# Fitting a nanobody to an acyl-ACP thioesterase

The surface this nanobody covers is a patch of strands and loops on an acyl-ACP thioesterase from Eubacteriales, where nonpolar side chains lie among charged ones.

Target sequence: MVSHGIKNKNTMIQAEVRNMGVPVFTAEHTKGVCQIMFEISDEMTNSDGRMSIGSLARQMQRITEIHFDQEAGLTGEELLAKGMSWVISWTNIELERLPTKGEKVILRIWPGKNKVNLYSRIYAMYTEAGEPLMATSSLFLLMDQNTRTVAAQPEEMKIMNPVIIAGEPNLPKLQQKFPKEYRNQLLRTVSTEEIDYNGHLNNSRYLDWTEALMDEDFYAEHKPKNIWVQYAKELREGENVKLQYVWEEDVMYLRGVHNGENSFLVKMMF

Starting nanobody: QVQLVESGGGLVQPGRSLRLSCAASGYTLSGNVLAWYRQAPGKQRELVASIDGAGFTFYADSVKGRFTISRDNGKNTVYLQMNSLKPEDTAVYYCNVFPGLYWGQGTQVTVSS

The two are predicted to dock like this:
Amino acid sequence: MVSHGIKNKNTMIQAEVRNMGVPVFTAEHTKGVCQIMFEISDEMTNSDGRMSIGSLARQMQRITEIHFDQEAGLTGEELLAKGMSWVISWTNIELERLPTKGEKVILRIWPGKNKVNLYSRIYAMYTEAGEPLMATSSLFLLMDQNTRTVAAQPEEMKIMNPVIIAGEPNLPKLQQKFPKEYRNQLLRTVSTEEIDYNGHLNNSRYLDWTEALMDEDFYAEHKPKNIWVQYAKELREGENVKLQYVWEEDVMYLRGVHNGENSFLVKMMF
Amino acid sequence: QVQLVESGGGLVQPGRSLRLSCAASGYTLSGNVLAWYRQAPGKQRELVASIDGAGFTFYADSVKGRFTISRDNGKNTVYLQMNSLKPEDTAVYYCNVFPGLYWGQGTQVTVSS
Repeated sequence: MVSHGIKNKNTMIQAEVRNMGVPVFTAEHTKGVCQIMFEISDEMTNSDGRMSIGSLARQMQRITEIHFDQEAGLTGEELLAKGMSWVISWTNIELERLPTKGEKVILRIWPGKNKVNLYSRIYAMYTEAGEPLMATSSLFLLMDQNTRTVAAQPEEMKIMNPVIIAGEPNLPKLQQKFPKEYRNQLLRTVSTEEIDYNGHLNNSRYLDWTEALMDEDFYAEHKPKNIWVQYAKELREGENVKLQYVWEEDVMYLRGVHNGENSFLVKMMF
Repeated sequence: QVQLVESGGGLVQPGRSLRLSCAASGYTLSGNVLAWYRQAPGKQRELVASIDGAGFTFYADSVKGRFTISRDNGKNTVYLQMNSLKPEDTAVYYCNVFPGLYWGQGTQVTVSS
């Protein structure tokens, strides 16, 4: 929260201040575990009153930033000044259900099994009463911005995984195979409002775009069970992206293509 | 094939204790959220206790201080220690694993004099 406001104060003040409600950030830092508590607001929900998946992704980004800053002993801004940044490779979200407006929830993050220069993170979300809502596994890496290669951990950075107190959840194994043909296509231009403080499209927007493609009545009557996102190439303001998508039974496949290359891939199962 | 098998239920007098067990086969529980729910006749299923992959627990207000959830990853088993049982605790108890959304078949607990 405070570090977030510091990194992009002017832009965040104008765009993010209204969304930067202050959830209770617990000081509990038990062996790399970080959590936040918040209430599902109108701005976080679709017209049916359920939390949007894009809003879920943004809250995950928020707690991830807090967690990484604490664990690394360096903020994202300090890393960027050294020519490095955190990047996400993929995320795998399993949902029991999406919370609805007015529900109070706990979102928690902790390390999974890491390898050199690869940082696994596990998320869980619960109602205030402890009922599970979501479990996620994501993979992060540190990118050298000058060489565009995976960076080694800088000397000043703390060990990011001092103690792993639990294993990773057994998420459904998602096959990485995507269709070769997509029946539907539309063109989208990355707008100014979608850019974060680093000049790139905030990748939570991929999920906003995915949800916008859903039939409203179908989405209101069905809950997404699993969402897999692969992140390949960042997008910048004004770039044109082909959104290509197809339904196969109860699975939606989407890819964003820019200059002939995949920028991202989404698989959503209902 | 994933199976969750609850055991340890029975008929007991008020004030006594029971320990429920839920053993998993075909699935490793280590990082999952494990929960106990209960359903009394004519009532909706309610969360009793849960324990997550980071080791944090939640308890329903009606059981706080009396019930303890624990896990033994070596035995692939979750437990519910139920002390100071009351007639209001009478229900079928189910274990649950998330993600995966696996449920057991339930074990009856009856607290009656």

All structures here, and each mutation's effect on binding, are computed rather than measured. Numbering runs sequentially along each chain, not by an antibody scheme. Mutations are always in the nanobody, and each design builds on the best design so far.

## Ser50→Lys

Ser50 in CDR2 hydrogen-bonds to the backbone of target Gly130, so what happens with lysine there?

The design scores far below the start and is set aside. It has no reliable pose, perhaps because the long, charged side chain cannot fit where serine does.

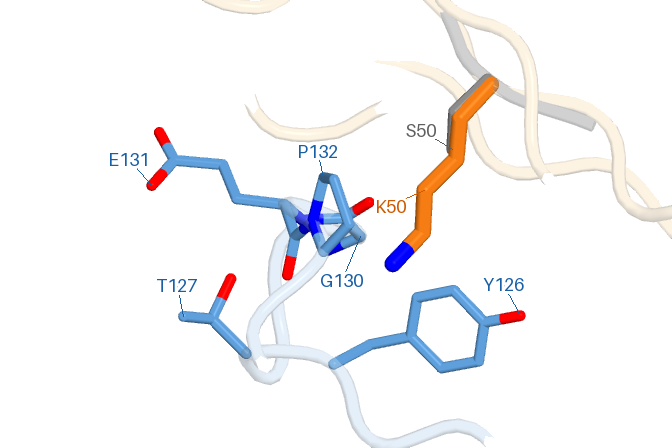
Ser50→Lys is overlaid on the earlier pose, with the old side chain gray, the new one orange, and target residues including Tyr126 and Gly130 blue. Only one of the repeated predictions is pictured each time, with dashes for its possible hydrogen bonds; the text counts only contacts that most of the models share.

## Val33→Asp

What does aspartate do in place of the nanobody's Val33, a CDR1 residue resting against target Tyr126 and Pro132?

By the score, it is far inferior to the start. No dependable pose emerges, and burying a charge against these rings is probably costly.

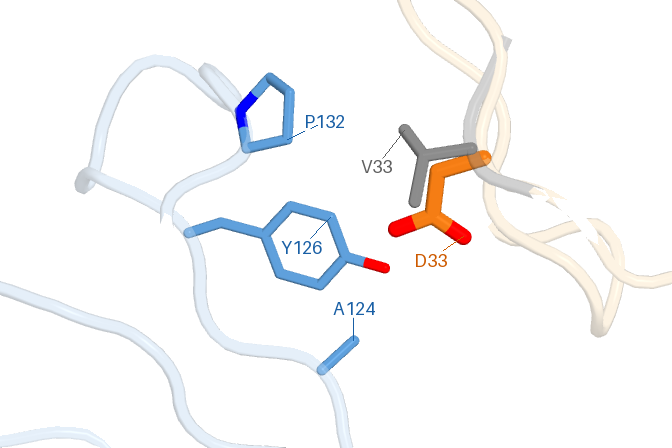
Val33→Asp is overlaid on the earlier pose near target Ala124, Tyr126 and Pro132.

## Asp52→Leu/Leu101→Tyr

Asp52 in CDR2 forms a salt bridge with target Arg108 and a hydrogen bond with Tyr126, while Leu101 in CDR3 grazes target Glu96. How does replacing both fare?

The pair scores far below the start, with no convincing pose. Leucine cannot make aspartate's polar bonds, a plausible cause, though the tyrosine may contribute.

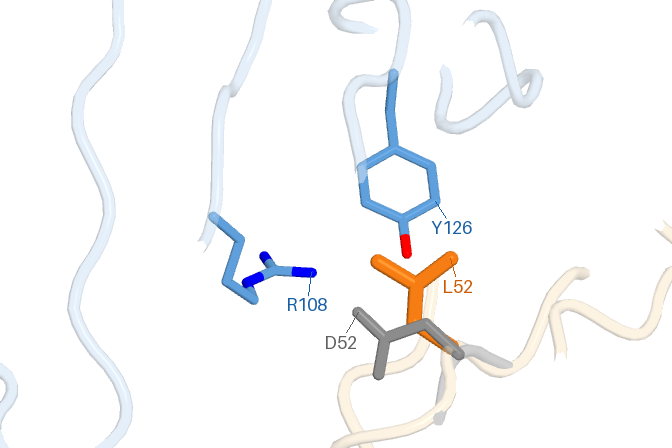
Asp52→Leu is overlaid on the earlier pose beside target Arg108 and Tyr126.

## Pro99→Met

Pro99 in CDR3 lies against target Glu94, Ala135, Pro169 and Leu171. What comes of making it methionine?

This design scores above the start and becomes the best design so far. Met99 keeps target Glu94 and Ala135 and trades the others for Glu96, Pro132, Leu133 and Met134, suggesting that a longer, flexible side chain fits this strand surface better.

The pose also shifts. Nanobody Val33 moves from target Tyr126 and Pro132 to Trp110 and Ala135. Nanobody Gly31 gains a backbone hydrogen bond to target Trp110, while nanobody Thr28 loses its bond to target Asn170.

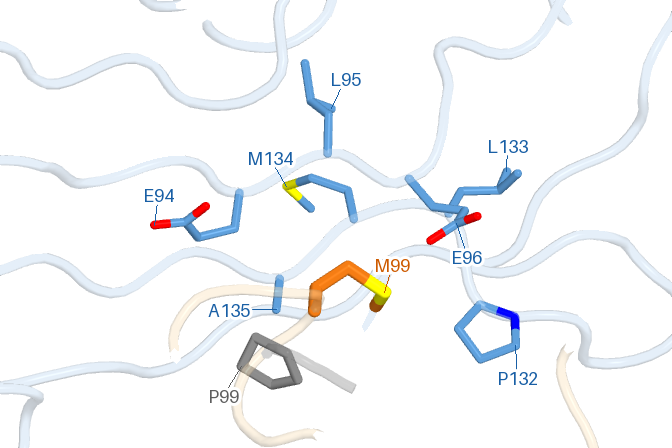
Pro99→Met is shown with target Glu94, Glu96 and Pro132 through Ala135.

## Gly31→Asn/Met99→Ala

What if Gly31 in CDR1, bonded to target Trp110, becomes asparagine, while Met99, lying along target Pro132 through Ala135, becomes alanine?

The result scores far below the Pro99→Met design. Asn31 keeps the backbone bond, but Ala99 only brushes target Glu94, which nanobody Phe98 no longer contacts. Lost packing at 99 is the likelier cause.

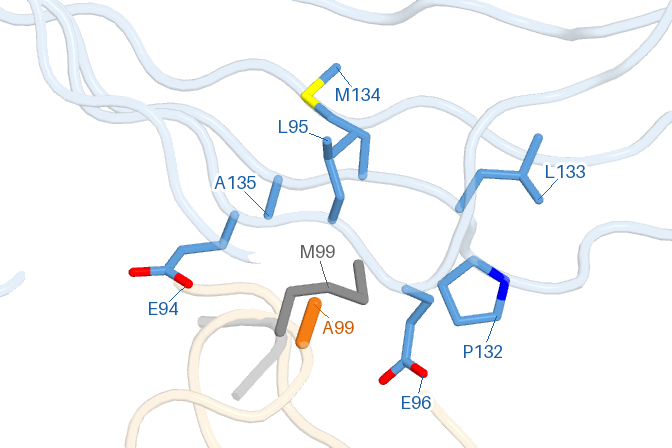
Met99→Ala is shown with target Glu94, Pro132 and Ala135.

## Val33→Asp alongside Met99

With nanobody Val33 now against target Trp110 and Ala135, how does aspartate fare?

It is far inferior by the score to the best design so far, and its placement is uncertain. In either pose, this position seems to need a nonpolar side chain.

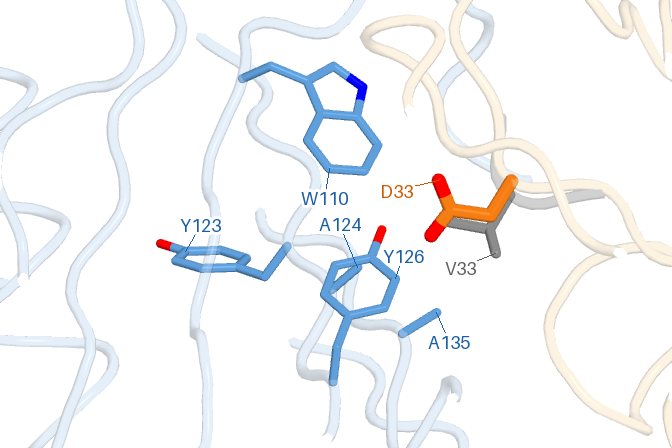
Val33→Asp is overlaid on the earlier pose near target Trp110, Tyr126 and Ala135.

## Phe58→Pro/Leu101→Tyr

Phe58 in CDR2 covers the target loop from Ala129 to Pro132, and Leu101 meets target Glu94 and Pro172. What do proline and tyrosine do here?

They score about level with the Pro99→Met design, which stays in place. Pro58 reaches only target Gly130, and Tyr101 makes no lasting contact. In a shifted pose, nanobody Gly31 and Val33 let go of target Trp110, while nanobody Val33, Leu47 and Ala54 gain target Pro132, Glu131 and Trp110, respectively. These gains may offset the losses.

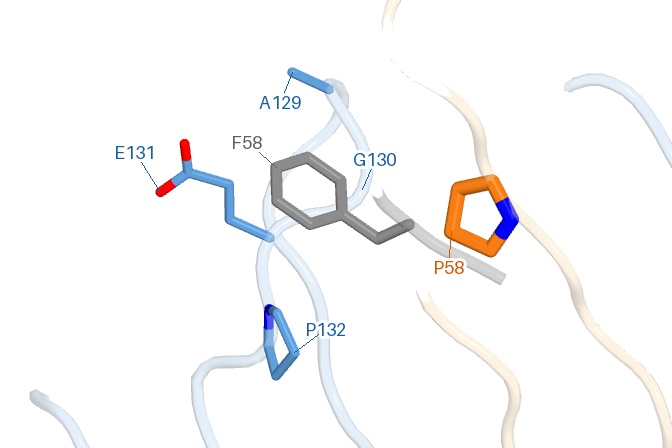
Phe58→Pro is shown beside target Ala129 through Pro132.

## Asn32→Arg/Phe58→Met

Asn32 in CDR1 skims target Ile122, Pro169 and Asn170, and Phe58 rests on the target's Gly130 loop. What follows from arginine and methionine?

The score falls far below that of the best design so far, and no reliable pose remains. Since the previous design tolerates losing Phe58, suspicion falls on the bulky, charged arginine, though neither mutation is tested alone.

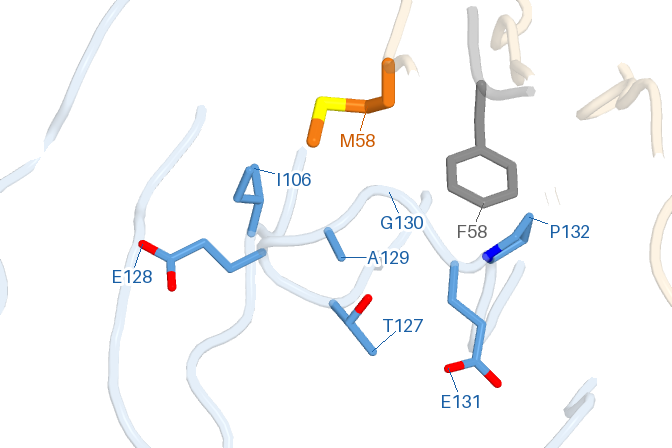
Phe58→Met is shown with target Ile106 and Thr127 through Pro132.

## Phe98→Asn/Met99→Tyr

Phe98 in CDR3 contacts target Glu94, Ile122 and Ala135 through Ser137, next to Met99 on target Pro132 through Ala135. How does an asparagine and tyrosine pair compare?

By the score it is far inferior to the best design so far, with no trustworthy pose. Asparagine probably gives up hydrophobic packing, and tyrosine may be too bulky for methionine's place.

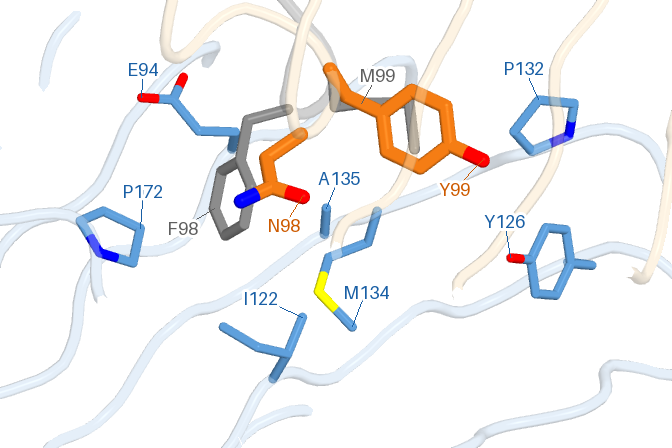
Phe98→Asn/Met99→Tyr is shown with target Glu94, Ile122, Pro132 and Ala135.

## Asp52→Gln/Gly53→Ile

Asp52 bonds to target Arg108 and Tyr126, and its CDR2 neighbor Gly53 lightly touches target Trp110. What happens when both side chains grow?

The design scores far below the best design so far and cannot be placed with confidence. Glutamine lacks the charge for a salt bridge, and isoleucine may crowd the loop.

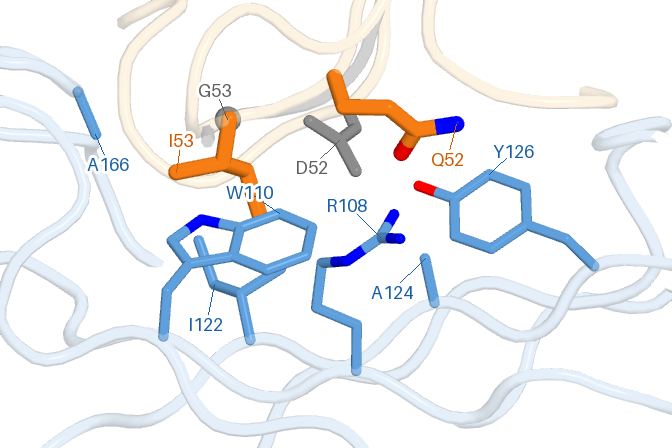
Asp52→Gln/Gly53→Ile is overlaid on the earlier pose near target Arg108, Trp110 and Tyr126.

## Gly31→Trp/Met99→Asp

What if tryptophan replaces Gly31, bonded to target Trp110, and aspartate replaces Met99, whose target contacts include Glu94, Glu96 and Met134?

This combination is far inferior by the score to the best design so far. Its pose is unresolved, but the target's glutamates could repel Asp99, and Trp31 may lack room.

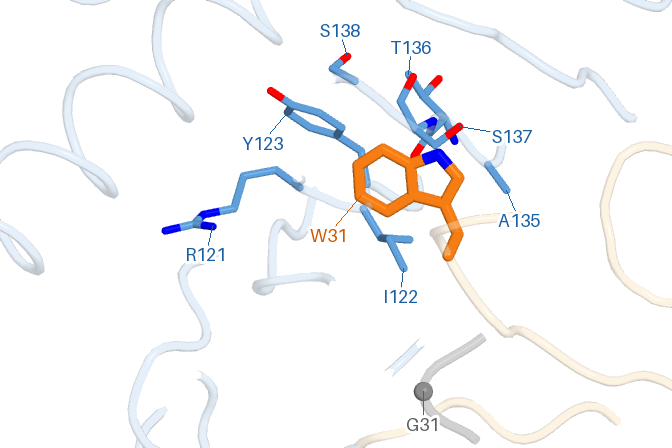
Gly31→Trp is overlaid on the earlier pose near target Ile122 and Ala135 through Ser138.

## Asp52→Trp

Asp52 leans on target Trp110 as well as bonding to Arg108 and Tyr126. How does tryptophan do among these neighbors?

It scores far below the best design so far, without a credible pose. This mutation isolates position 52, and together with the leucine and glutamine designs it suggests a need for a small, acidic side chain.

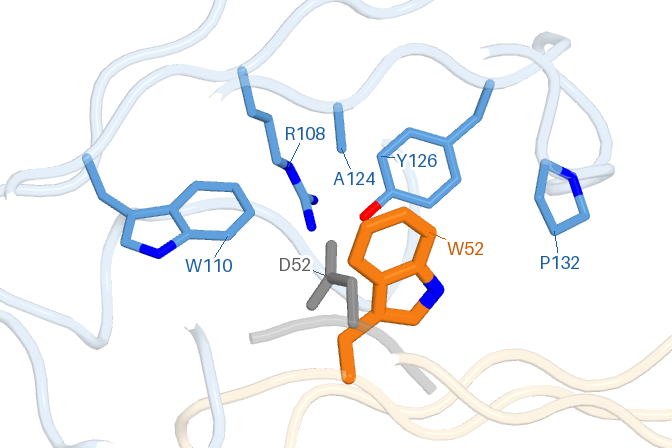
Asp52→Trp is shown with target Arg108, Trp110 and Tyr126.

## Gly31→Asn/Gly100→Lys

Gly31 has its backbone bond to target Trp110, while Gly100 in CDR3 has no consistent contact. What does giving them side chains do?

The design is superior by the score to the Pro99→Met design, and both mutations carry forward. Asn31 keeps its bond and also hydrogen-bonds to the backbone of target Pro111, while Lys100 forms a salt bridge with target Glu96. Either could explain the gain. Asn31's presence here also points to Ala99 as the trouble in Gly31→Asn/Met99→Ala.

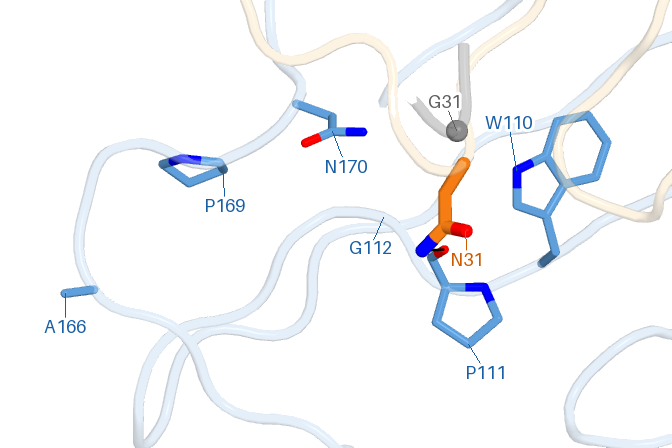
Gly31→Asn is shown with target Trp110, Pro111 and Gly112.

## Ala54→Thr/Met99→Leu

Ala54 in CDR2 touches the target's own Val33, and Met99 spans target Glu94, Glu96 and Pro132 through Ala135. How do threonine and leucine fare?

They score above the Gly31→Asn/Gly100→Lys design, and both are kept. Thr54 retains target Val33, adds Trp110 and hydrogen-bonds to Arg108. Leu99 holds target Pro132, Met134 and Ala135. Nearby, nanobody Phe98 trades target Glu94 for Ile122, and Lys100 gains target Leu95. The new hydrogen bond, the adjusted CDR3 packing or both may be responsible.

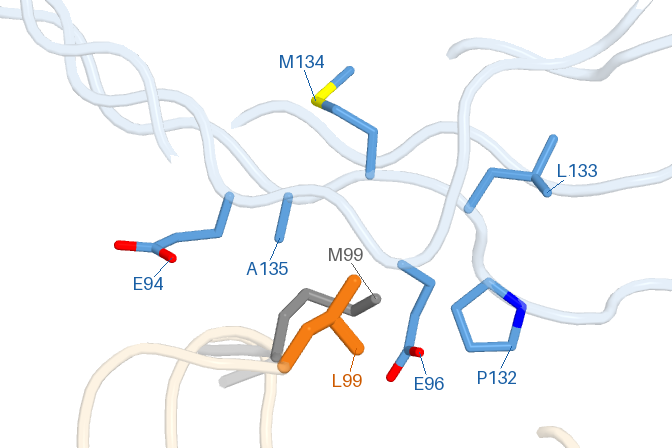
Met99→Leu is shown with target Pro132, Met134 and Ala135.

## Ser30→Asn/Leu99→Gly

Ser30 in CDR1 has no stable partner, and Leu99 sits on target Pro132, Met134 and Ala135. What results from asparagine and glycine?

The design is inferior by the score to the best design so far. In a shifted pose, Asn30 meets target Gly112 and hydrogen-bonds to the backbone of Lys113, but Gly99 merely grazes target Glu94. Nanobody Phe98 leaves target Ile122 and Ser137 for Glu96, Pro132 and Leu133. The new contacts apparently do not repay the loss of leucine.

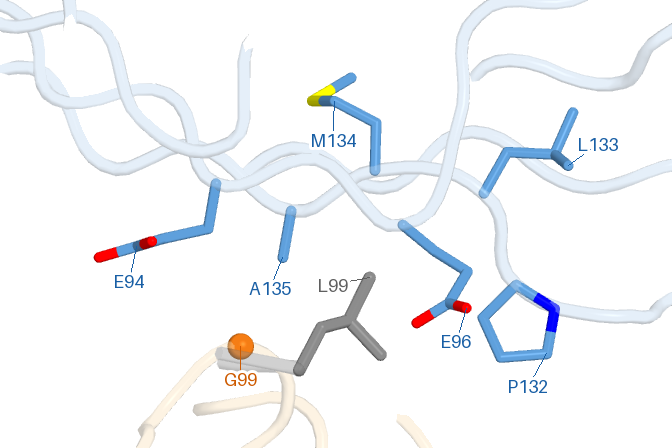
Leu99→Gly is shown with target Glu94 and Pro132 through Ala135.

## Phe98→Thr/Lys100→Gln

Phe98 nestles against target Ile122, Ala135, Ser137 and Leu171, and Lys100 pairs with target Glu96. What happens with threonine and glutamine?

The pair scores below the best design so far. Thr98 contacts target Glu94 and Ala135, and Gln100 hydrogen-bonds to the backbone of target Leu95. Losing the aromatic packing, the salt bridge or both probably accounts for the drop.

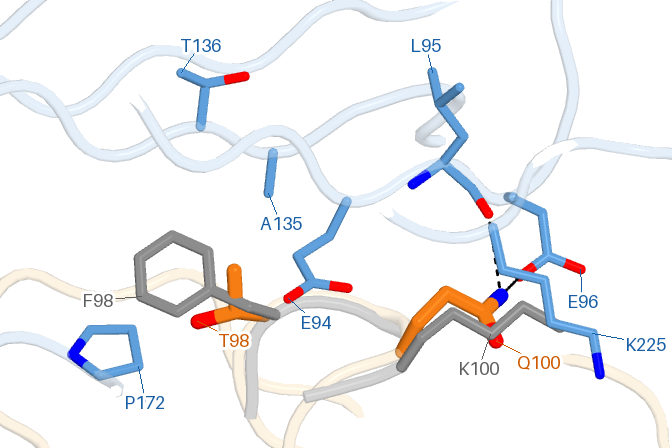
Phe98→Thr/Lys100→Gln is shown with target Glu94, Leu95, Glu96 and Ala135.

## What does this target want from a binder?

The best design overall carries Gly31→Asn/Ala54→Thr/Pro99→Leu/Gly100→Lys. It scores far above the start, and its interface is predicted with confidence.

Its sequence: QVQLVESGGGLVQPGRSLRLSCAASGYTLSNNVLAWYRQAPGKQRELVASIDGTGFTFYADSVKGRFTISRDNGKNTVYLQMNSLKPEDTAVYYCNVFLKLYWGQGTQVTVSS

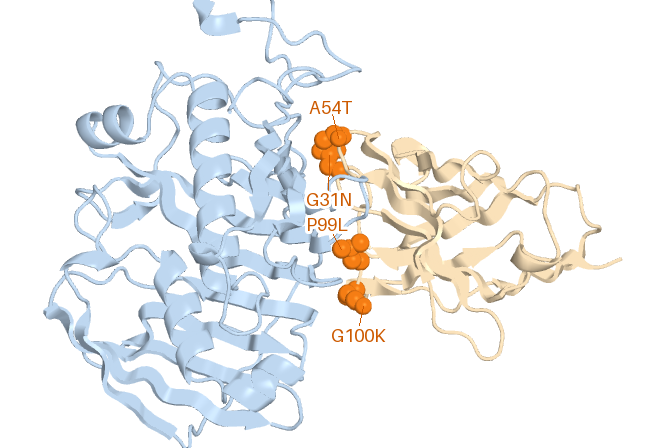
The whole final complex has the target pale blue and the nanobody pale orange, with side chains that differ from the start as orange spheres.

The predictions favor nonpolar packing around target Ala135: valine at nanobody position 33, a medium-sized hydrophobic residue such as leucine or methionine at 99, and probably phenylalanine at 98.

Around that core, they favor matched polar partners. Nanobody Asp52 serves target Arg108 and Tyr126, and every design replacing it scores far lower. Thr54, Asn31 and Lys100 add bonds to target Arg108, Pro111 and Glu96, respectively, though each arrives with another mutation and its own share is unknown. Nanobody positions 58 and 101 appear more forgiving.

The predictions argue against aspartate at 33, lysine at 50 and tryptophan at 52. Less directly, because the evidence comes from paired mutations, they also disfavor arginine at 32 and a tiny, acidic or bulky aromatic residue at 99.